User: How does this nanobody sit on its target, a DUF4258 domain-containing protein from Alphaproteobacteria?

Target: MAFSMTRHARERTTARNIPPMIVEMIVEYGDSRECGAGARSYVLTGNSMRAIRKVAGKEIAKVIEPYRTQKAYVIENAGRIITAAFAYTH

Starting binder: QVQLQESGGGLVQAGGSLRLSCAASRSLSNIIFTNWYRQPPGMQRELVATITGDDITSYADSVKGRFTISRDRARNTVYLQMNSLKPEDTGVYYCNANEYSDRGRGFDDYWGQGTQVTVSS

Structure prediction before any mutation:
Amino acid sequence: MAFSMTRHARERTTARNIPPMIVEMIVEYGDSRECGAGARSYVLTGNSMRAIRKVAGKEIAKVIEPYRTQKAYVIENAGRIITAAFAYTH
Amino acid sequence: QVQLQESGGGLVQAGGSLRLSCAASRSLSNIIFTNWYRQPPGMQRELVATITGDDITSYADSVKGRFTISRDRARNTVYLQMNSLKPEDTGVYYCNANEYSDRGRGFDDYWGQGTQVTVSS
Repeated sequence: MAFSMTRHARERTTARNIPPMIVEMIVEYGDSRECGAGARSYVLTGNSMRAIRKVAGKEIAKVIEPYRTQKAYVIENAGRIITAAFAYTH
Repeated sequence: QVQLQESGGGLVQAGGSLRLSCAASRSLSNIIFTNWYRQPPGMQRELVATITGDDITSYADSVKGRFTISRDRARNTVYLQMNSLKPEDTGVYYCNANEYSDRGRGFDDYWGQGTQVTVSS
């Protein structure tokens, strides 16, 4: 099921060049943990990339890998994307 | 190892204000979120406020309009401004921070030791 994005999350995703398809891949394949009030955070790991290569193929994995190395994360609550951003903001 | 240190707690009259600080021992350059929790006497710890790495804030209904979470990146510190305090706000306040792990494990999670807030009537 595709997640619905809030207006704010869509704005942040566009401004940080995180396409909605990438957000979906992070939620589908990423590790997650609770971050309070029913919200969950998602990040790509090495295991995530292995699964993507196996299921979606090497070319798709190459497209997604930069988002893992640049530490893209997603925060979701009750099926809505609160934000998608890069953790490294130096 | 990252150390989080809360400060700013104390005894205050109802209607008063306090500002809590959560200082990190180093810059948290891979921050995903920082939370303030509180644990009232004899009750479970509850979420009070959240600030994400991209500065989105949220609050528990019981504190909306009275509490404000903010961040000073230069000082590696997250604040909780607490106004119009009530006896029900009494408890130990904990800060919790979460980073995208450099070790490939997804997340690193940090907790402070807590600071006591007591609101007298």

Model: The structures and outcomes here, however plausible, are computed rather than measured. Numbering is sequential along each chain, not by an antibody scheme.

The binder mainly covers the target's strands. In CDR1, Asn30, Ile32 and Phe33 rest on target Lys71, Tyr73 and Cys35, respectively. In CDR2, Asp54 hydrogen-bonds to target Tyr73 and Thr83 and pairs with Arg12. In CDR3, Tyr100 lies against target Val43, Lys71 and Ala87, while Phe107 covers the target's Asp31–Arg33 and Ser41–Val43 stretches.

User: I'm considering p.Asn30Ile with p.Phe33Asn. Is that better or worse than the start?

Model: Far worse, by prediction, with no reliable pose. The swaps put a hydrocarbon beside target Lys71 and remove the ring covering Cys35; either could be responsible.

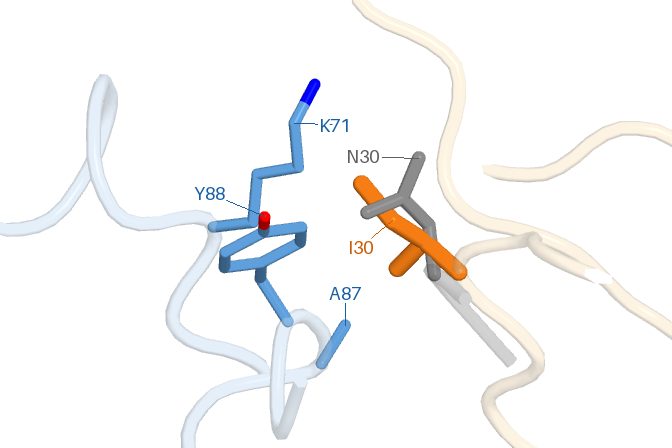
The p.Asn30Ile variant laid onto the earlier pose near target Lys71, Ala87 and Tyr88, with old side chains gray, new ones orange and target residues blue. Throughout, dashed lines are the polar contacts of just the one model drawn; the text follows the consensus of the predictions, so the two can differ.

User: How would p.Ile31Phe with p.Gly106Val change engagement?

Model: Predicted engagement weakens sharply, and placement becomes uncertain. Binder Ile31 only grazes target Tyr73 and Ala87, as Gly106 does Val43 and Thr45. Larger residues may crowd the interface, or the loop may need glycine's flexibility.

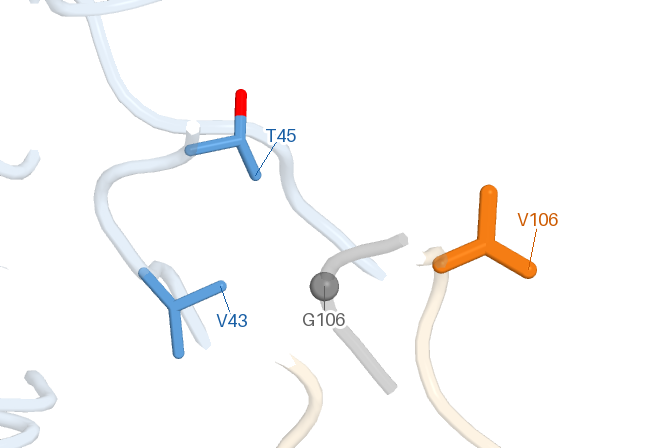
The p.Gly106Val swap with target Val43 and Thr45.

User: Would p.Ile56Leu be preferred?

Model: No, neither is predicted to bind better. This CDR2 side chain keeps target Thr83 and trades His8 for Arg12, apparently an even exchange. The start remains the running best.

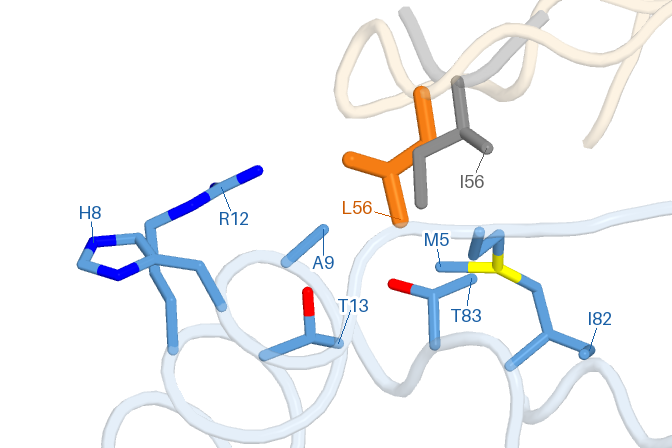
The p.Ile56Leu swap with target His8, Arg12 and Thr83.

User: Where does p.Ile32Leu with p.Phe107Val stand?

Model: Far behind in the predictions, without a dependable pose. Valine probably cannot span the strands that binder Phe107 covers, though leucine may also fit target Tyr73 less well.

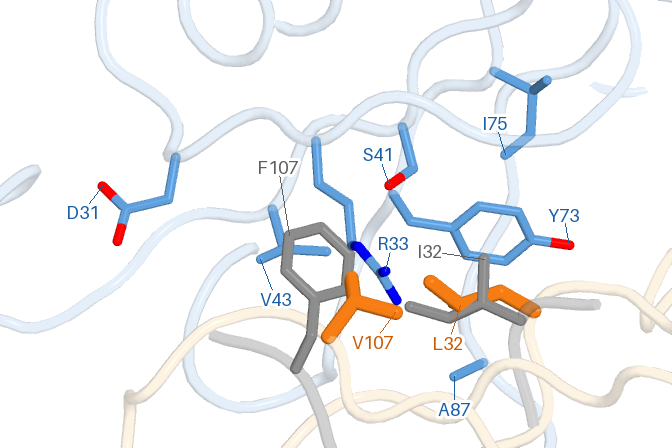
The p.Phe107Val and p.Ile32Leu swaps with target Arg33, Ser41, Val43 and Tyr73.

User: Is the combination of p.Asp54Tyr, p.Tyr100Leu and p.Phe107Tyr predicted to be better?

Model: No, predicted far worse, with no trustworthy pose. It removes the carboxylate facing target Arg12, Tyr73 and Thr83 and alters both CDR3 rings, so the blame cannot be assigned.

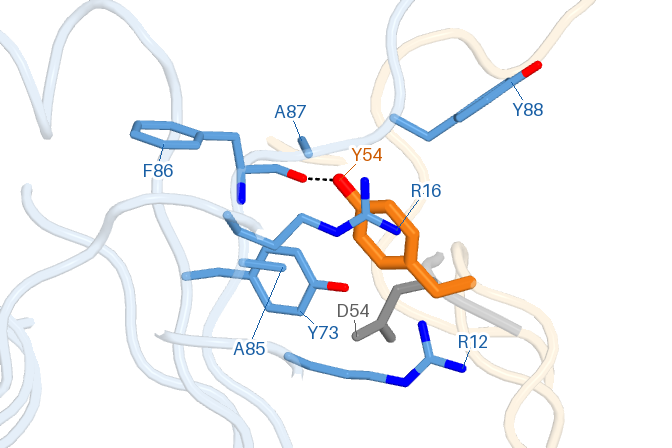
The p.Asp54Tyr swap with target Arg12, Tyr73 and Ala85.

User: Does p.Thr52Tyr with p.Tyr100Leu and p.Phe107Met bind better or worse?

Model: Worse; predicted binding drops. Binder Tyr52 still meets target Ile75, but Leu100 loses Ala87 and a hydrogen bond to the Leu44 backbone. Binder Met107 covers less than the ring, despite a backbone bond to target Arg33. Binder Asp54 also loses a hydrogen bond to target Tyr73, so the cost may be shared.

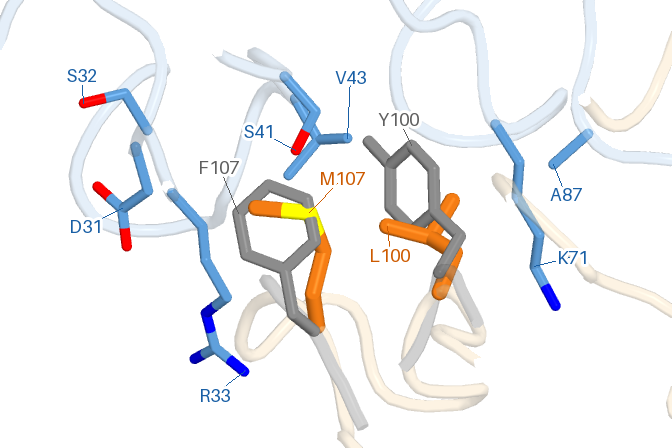
The p.Phe107Met and p.Tyr100Leu swaps with target Arg33, Val43 and Lys71.

User: What do p.Asn30Ser and p.Arg105Thr do to engagement?

Model: They strengthen predicted engagement, making this the running best. Binder Ser30 hydrogen-bonds to target Lys71, where asparagine only rested, although binder Asp102 loses its salt bridge there. Position 105 in CDR3 stays peripheral. The new bond may help, but neither swap is isolated.

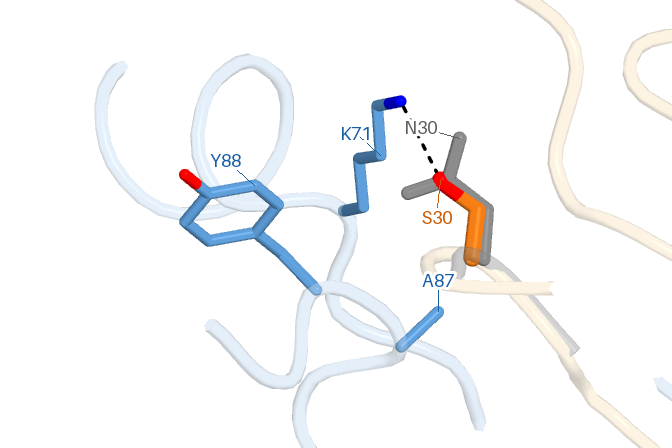
The p.Asn30Ser swap with target Lys71, Ala87 and Tyr88.

User: Would p.Ile32Lys with p.Tyr100Phe and p.Asp109Ala be preferred?

Model: No, predicted binding is far weaker and the pose unresolved. The swaps bring charge against target Tyr73, delete the hydroxyl near the Leu44 and Arg68 backbones, and remove CDR3's salt bridge to Arg33. Any could matter.

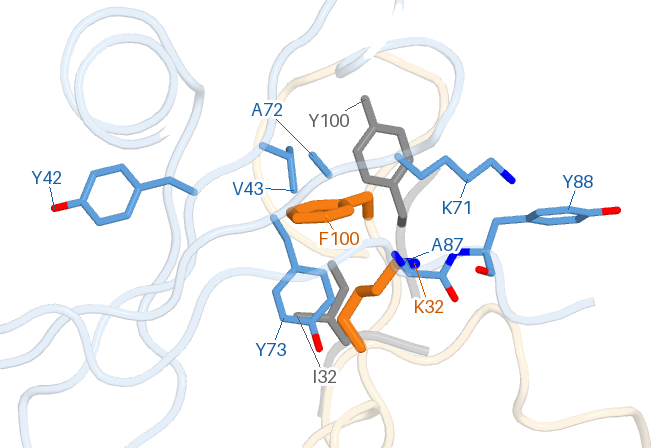
The variant with p.Tyr100Phe and p.Ile32Lys laid onto the earlier pose, near target Val43, Lys71 and Tyr73.

User: Where does p.Phe107His stand?

Model: Ahead in the predictions, so it carries forward. Histidine keeps the packing against target Ser32, Arg33, Ser41 and Val43 and adds hydrogen bonds to Asp31 and Ser41. This partly polar patch seems to suit a ring that can also form hydrogen bonds.

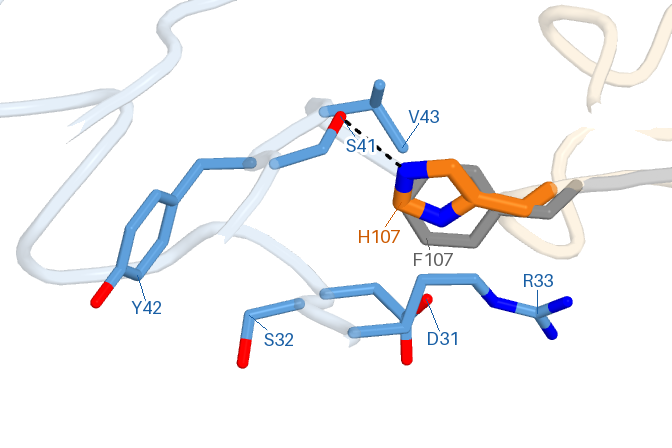
The p.Phe107His swap with target Asp31, Arg33, Ser41 and Val43.

User: Is p.Thr57Ile with p.Tyr100Trp predicted to be better?

Model: Yes, predicted better, and both swaps stay. Binder Trp100 keeps target Val43 and Lys71 but gives up the bond to the Leu44 backbone. Position 57 in CDR2 makes no lasting contact either way, while framework Leu47 regains target Ala37. A broader ring may pack better, though the contacts don't establish that.

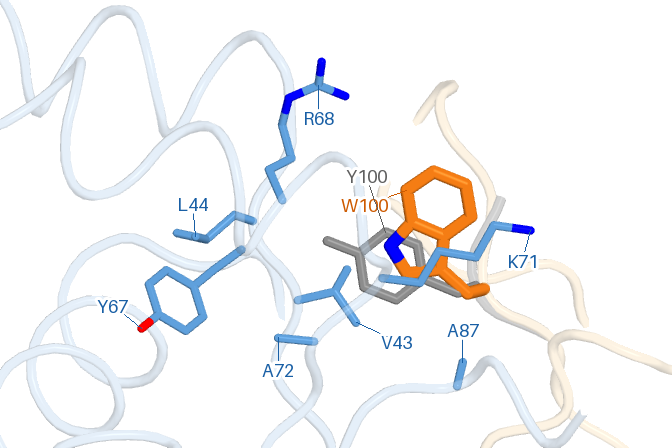
The p.Tyr100Trp swap with target Val43, Leu44 and Lys71.

User: Does the variant with p.Phe33Ile, p.Asn98Leu and p.Arg103Gly bind more or less tightly than the running best?

Model: More tightly, by prediction, and this becomes the running best. Binder Ile33 keeps target Cys35, leaves Arg33 and Ser41, and reaches Ile75, as binder Ile32 now does too. In CDR3, Leu98 settles against target Arg33, which asparagine only brushed; position 103 stays out of steady contact. Improved hydrophobic packing is plausible, but the credit belongs to the set.

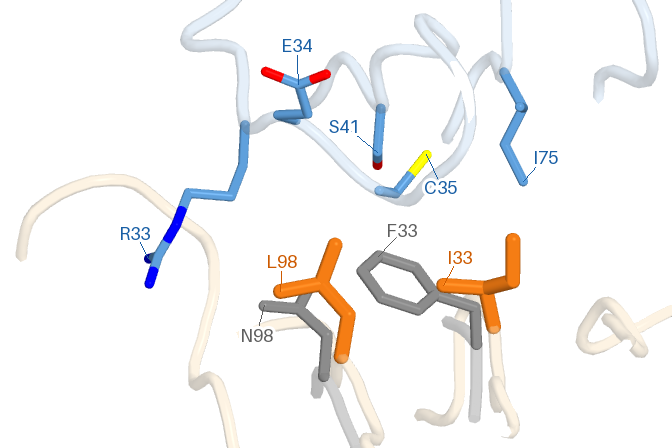
The p.Phe33Ile and p.Asn98Leu swaps with target Arg33, Cys35 and Ile75.

User: How would p.Asp54Tyr alone change engagement?

Model: Predicted engagement weakens greatly. Tyrosine abandons aspartate's hydrogen bonds to target Tyr73 and Thr83, bonding instead to the Phe86 and Tyr88 backbones. Binder Thr52 also loses target Ile75. The bulky ring apparently shifts the binder, and the new contacts don't compensate.

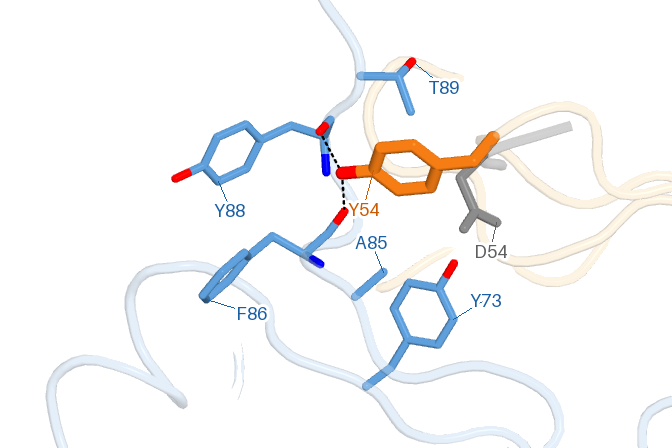
The p.Asp54Tyr swap, with the old binder laid onto the new pose, near target Tyr73, Phe86 and Tyr88.

User: Would p.Asp54Arg be preferred?

Model: No, the running best is predicted to bind better. Arginine reaches the target's Phe86 backbone but brings positive charge close to Arg16. Like tyrosine, it forfeits the bonds to target Tyr73 and Thr83, a likely common cause.

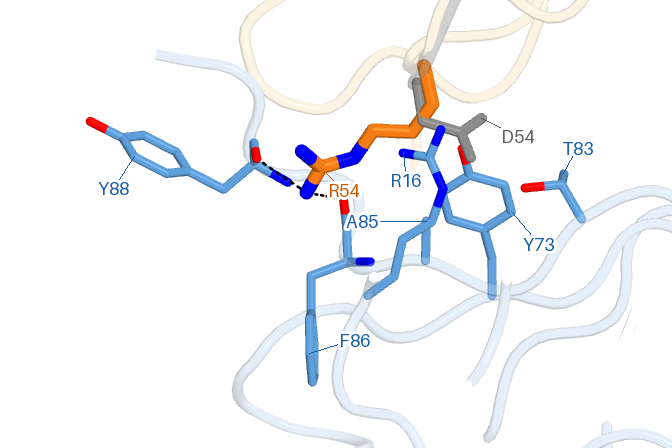
The p.Asp54Arg swap with target Arg16, Tyr73, Thr83 and Phe86.

User: Where does p.Asp109Glu stand?

Model: About level in the predictions, so aspartate stays. Glutamate loses the packing against target Arg33 but keeps the salt bridge, suggesting that charge matters more than length here.

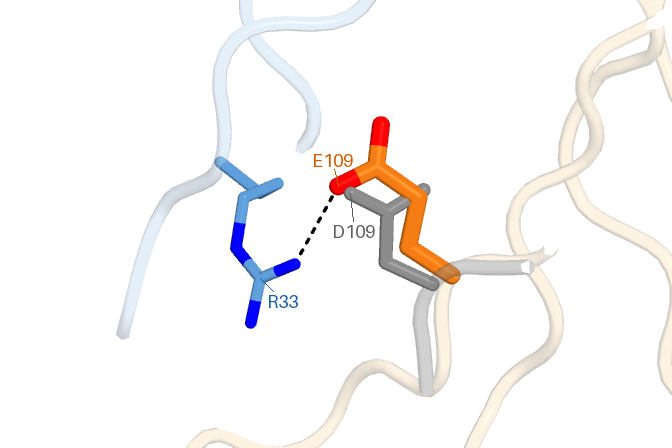
The p.Asp109Glu swap with target Arg33.

User: Is p.Ser29Tyr with p.Asn35Asp and p.Asp55Tyr predicted to be better?

Model: No, predicted far worse, and no convincing pose emerges. Binder Ser29 only skims target Ala87–Thr89, and Asp55 has no stable contact. Binder Asn35 hydrogen-bonds to the target's Cys35 backbone, and aspartate lacks its donor group. That loss or the added bulk could be responsible.

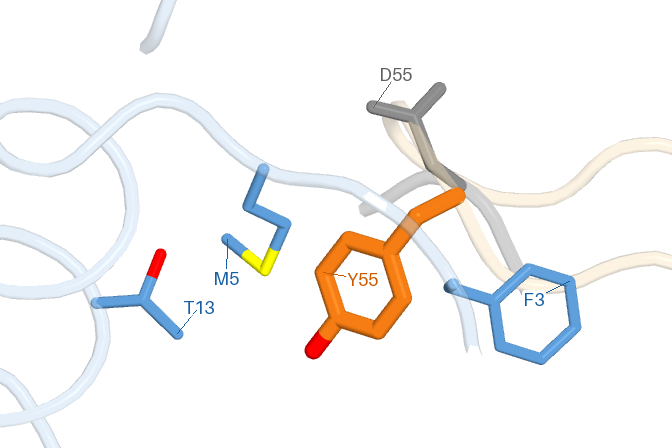
The variant with p.Asp55Tyr laid onto the earlier pose, near target Phe3, Met5 and Thr13.

User: Does p.Ile57Thr with p.Trp100Phe and p.His107Phe bind better or worse?

Model: Worse; predicted binding falls. Binder Phe100 still meets target Val43 and Lys71, and position 57 remains out of contact. Binder Phe107 packs widely but cannot hydrogen-bond to target Ser41. That fits histidine's earlier gain, though the other swaps may contribute.

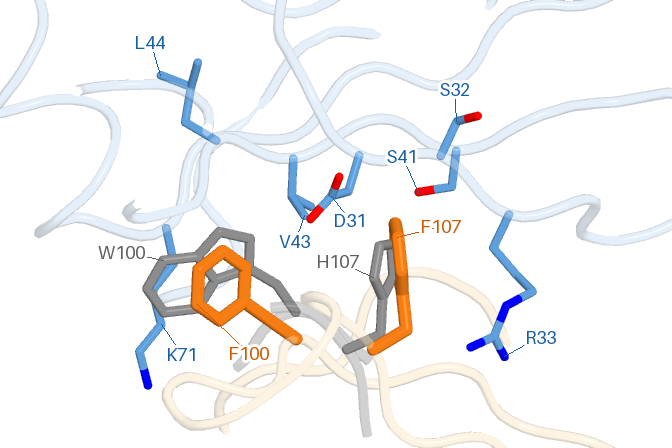
The p.His107Phe and p.Trp100Phe swaps with target Ser41, Val43 and Lys71.

User: How would p.Asp54Leu with p.Asp55Glu and p.Trp100Phe change engagement?

Model: Predicted engagement drops steeply. Binder Leu54 touches target Arg12 and Ala85 but loses the bonds to Tyr73 and Thr83. Binder Glu55 finds no lasting partner, and Phe100 keeps tryptophan's partners. Losing aspartate is the likeliest cause, though this step doesn't isolate it.

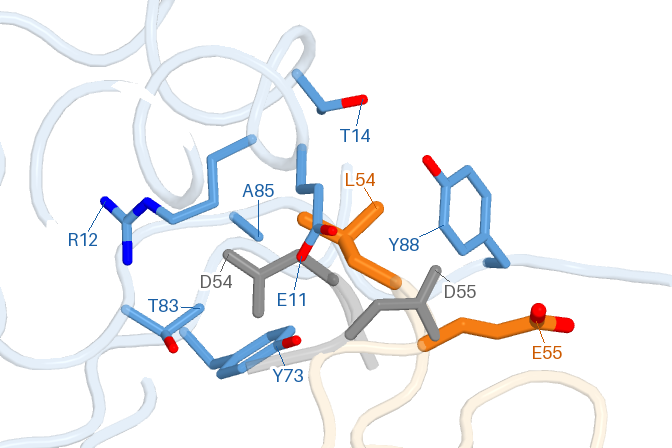
The p.Asp54Leu and p.Asp55Glu swaps with target Arg12, Tyr73, Thr83 and Ala85.

User: Which design comes out best overall?

Model: The one carrying p.Asn30Ser, p.Phe33Ile, p.Thr57Ile, p.Asn98Leu, p.Tyr100Trp, p.Arg103Gly, p.Arg105Thr and p.Phe107His. It is predicted to bind far better than the start, with a confidently modelled interface.

Final binder: QVQLQESGGGLVQAGGSLRLSCAASRSLSSIIITNWYRQPPGMQRELVATITGDDIISYADSVKGRFTISRDRARNTVYLQMNSLKPEDTGVYYCNALEWSDGGTGHDDYWGQGTQVTVSS

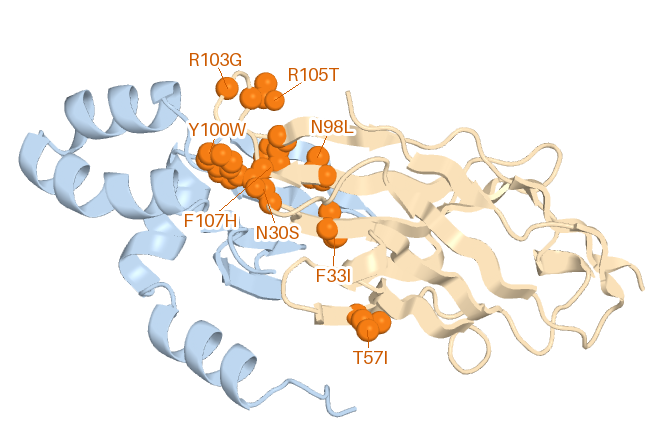
The whole final complex, with the target pale blue, the binder pale orange and side chains that differ from the start as orange spheres.

User: What does this target want from a binder?

Model: The predictions favor small, polar partners for its hydrogen-bonding groups. The clearest evidence is for binder Asp54 at target Tyr73 and Thr83, and binder His107 at target Ser41. Either aspartate or glutamate at binder position 109 suits target Arg33.

With less certainty, because the swaps come in groups, they favor hydrophobic packing alongside: binder Ile32 and Ile33 around target Ile75, Leu98 along target Arg33, and Trp100 over target Val43 and Lys71. The best design also uses binder Ser30 to hydrogen-bond to target Lys71, and Asn35 to the target's Cys35 backbone.

They disfavor bulky or positive replacements for binder Asp54. Combinations that remove the rings at binder positions 100 or 107, or enlarge residues that only skim the target, also fare poorly.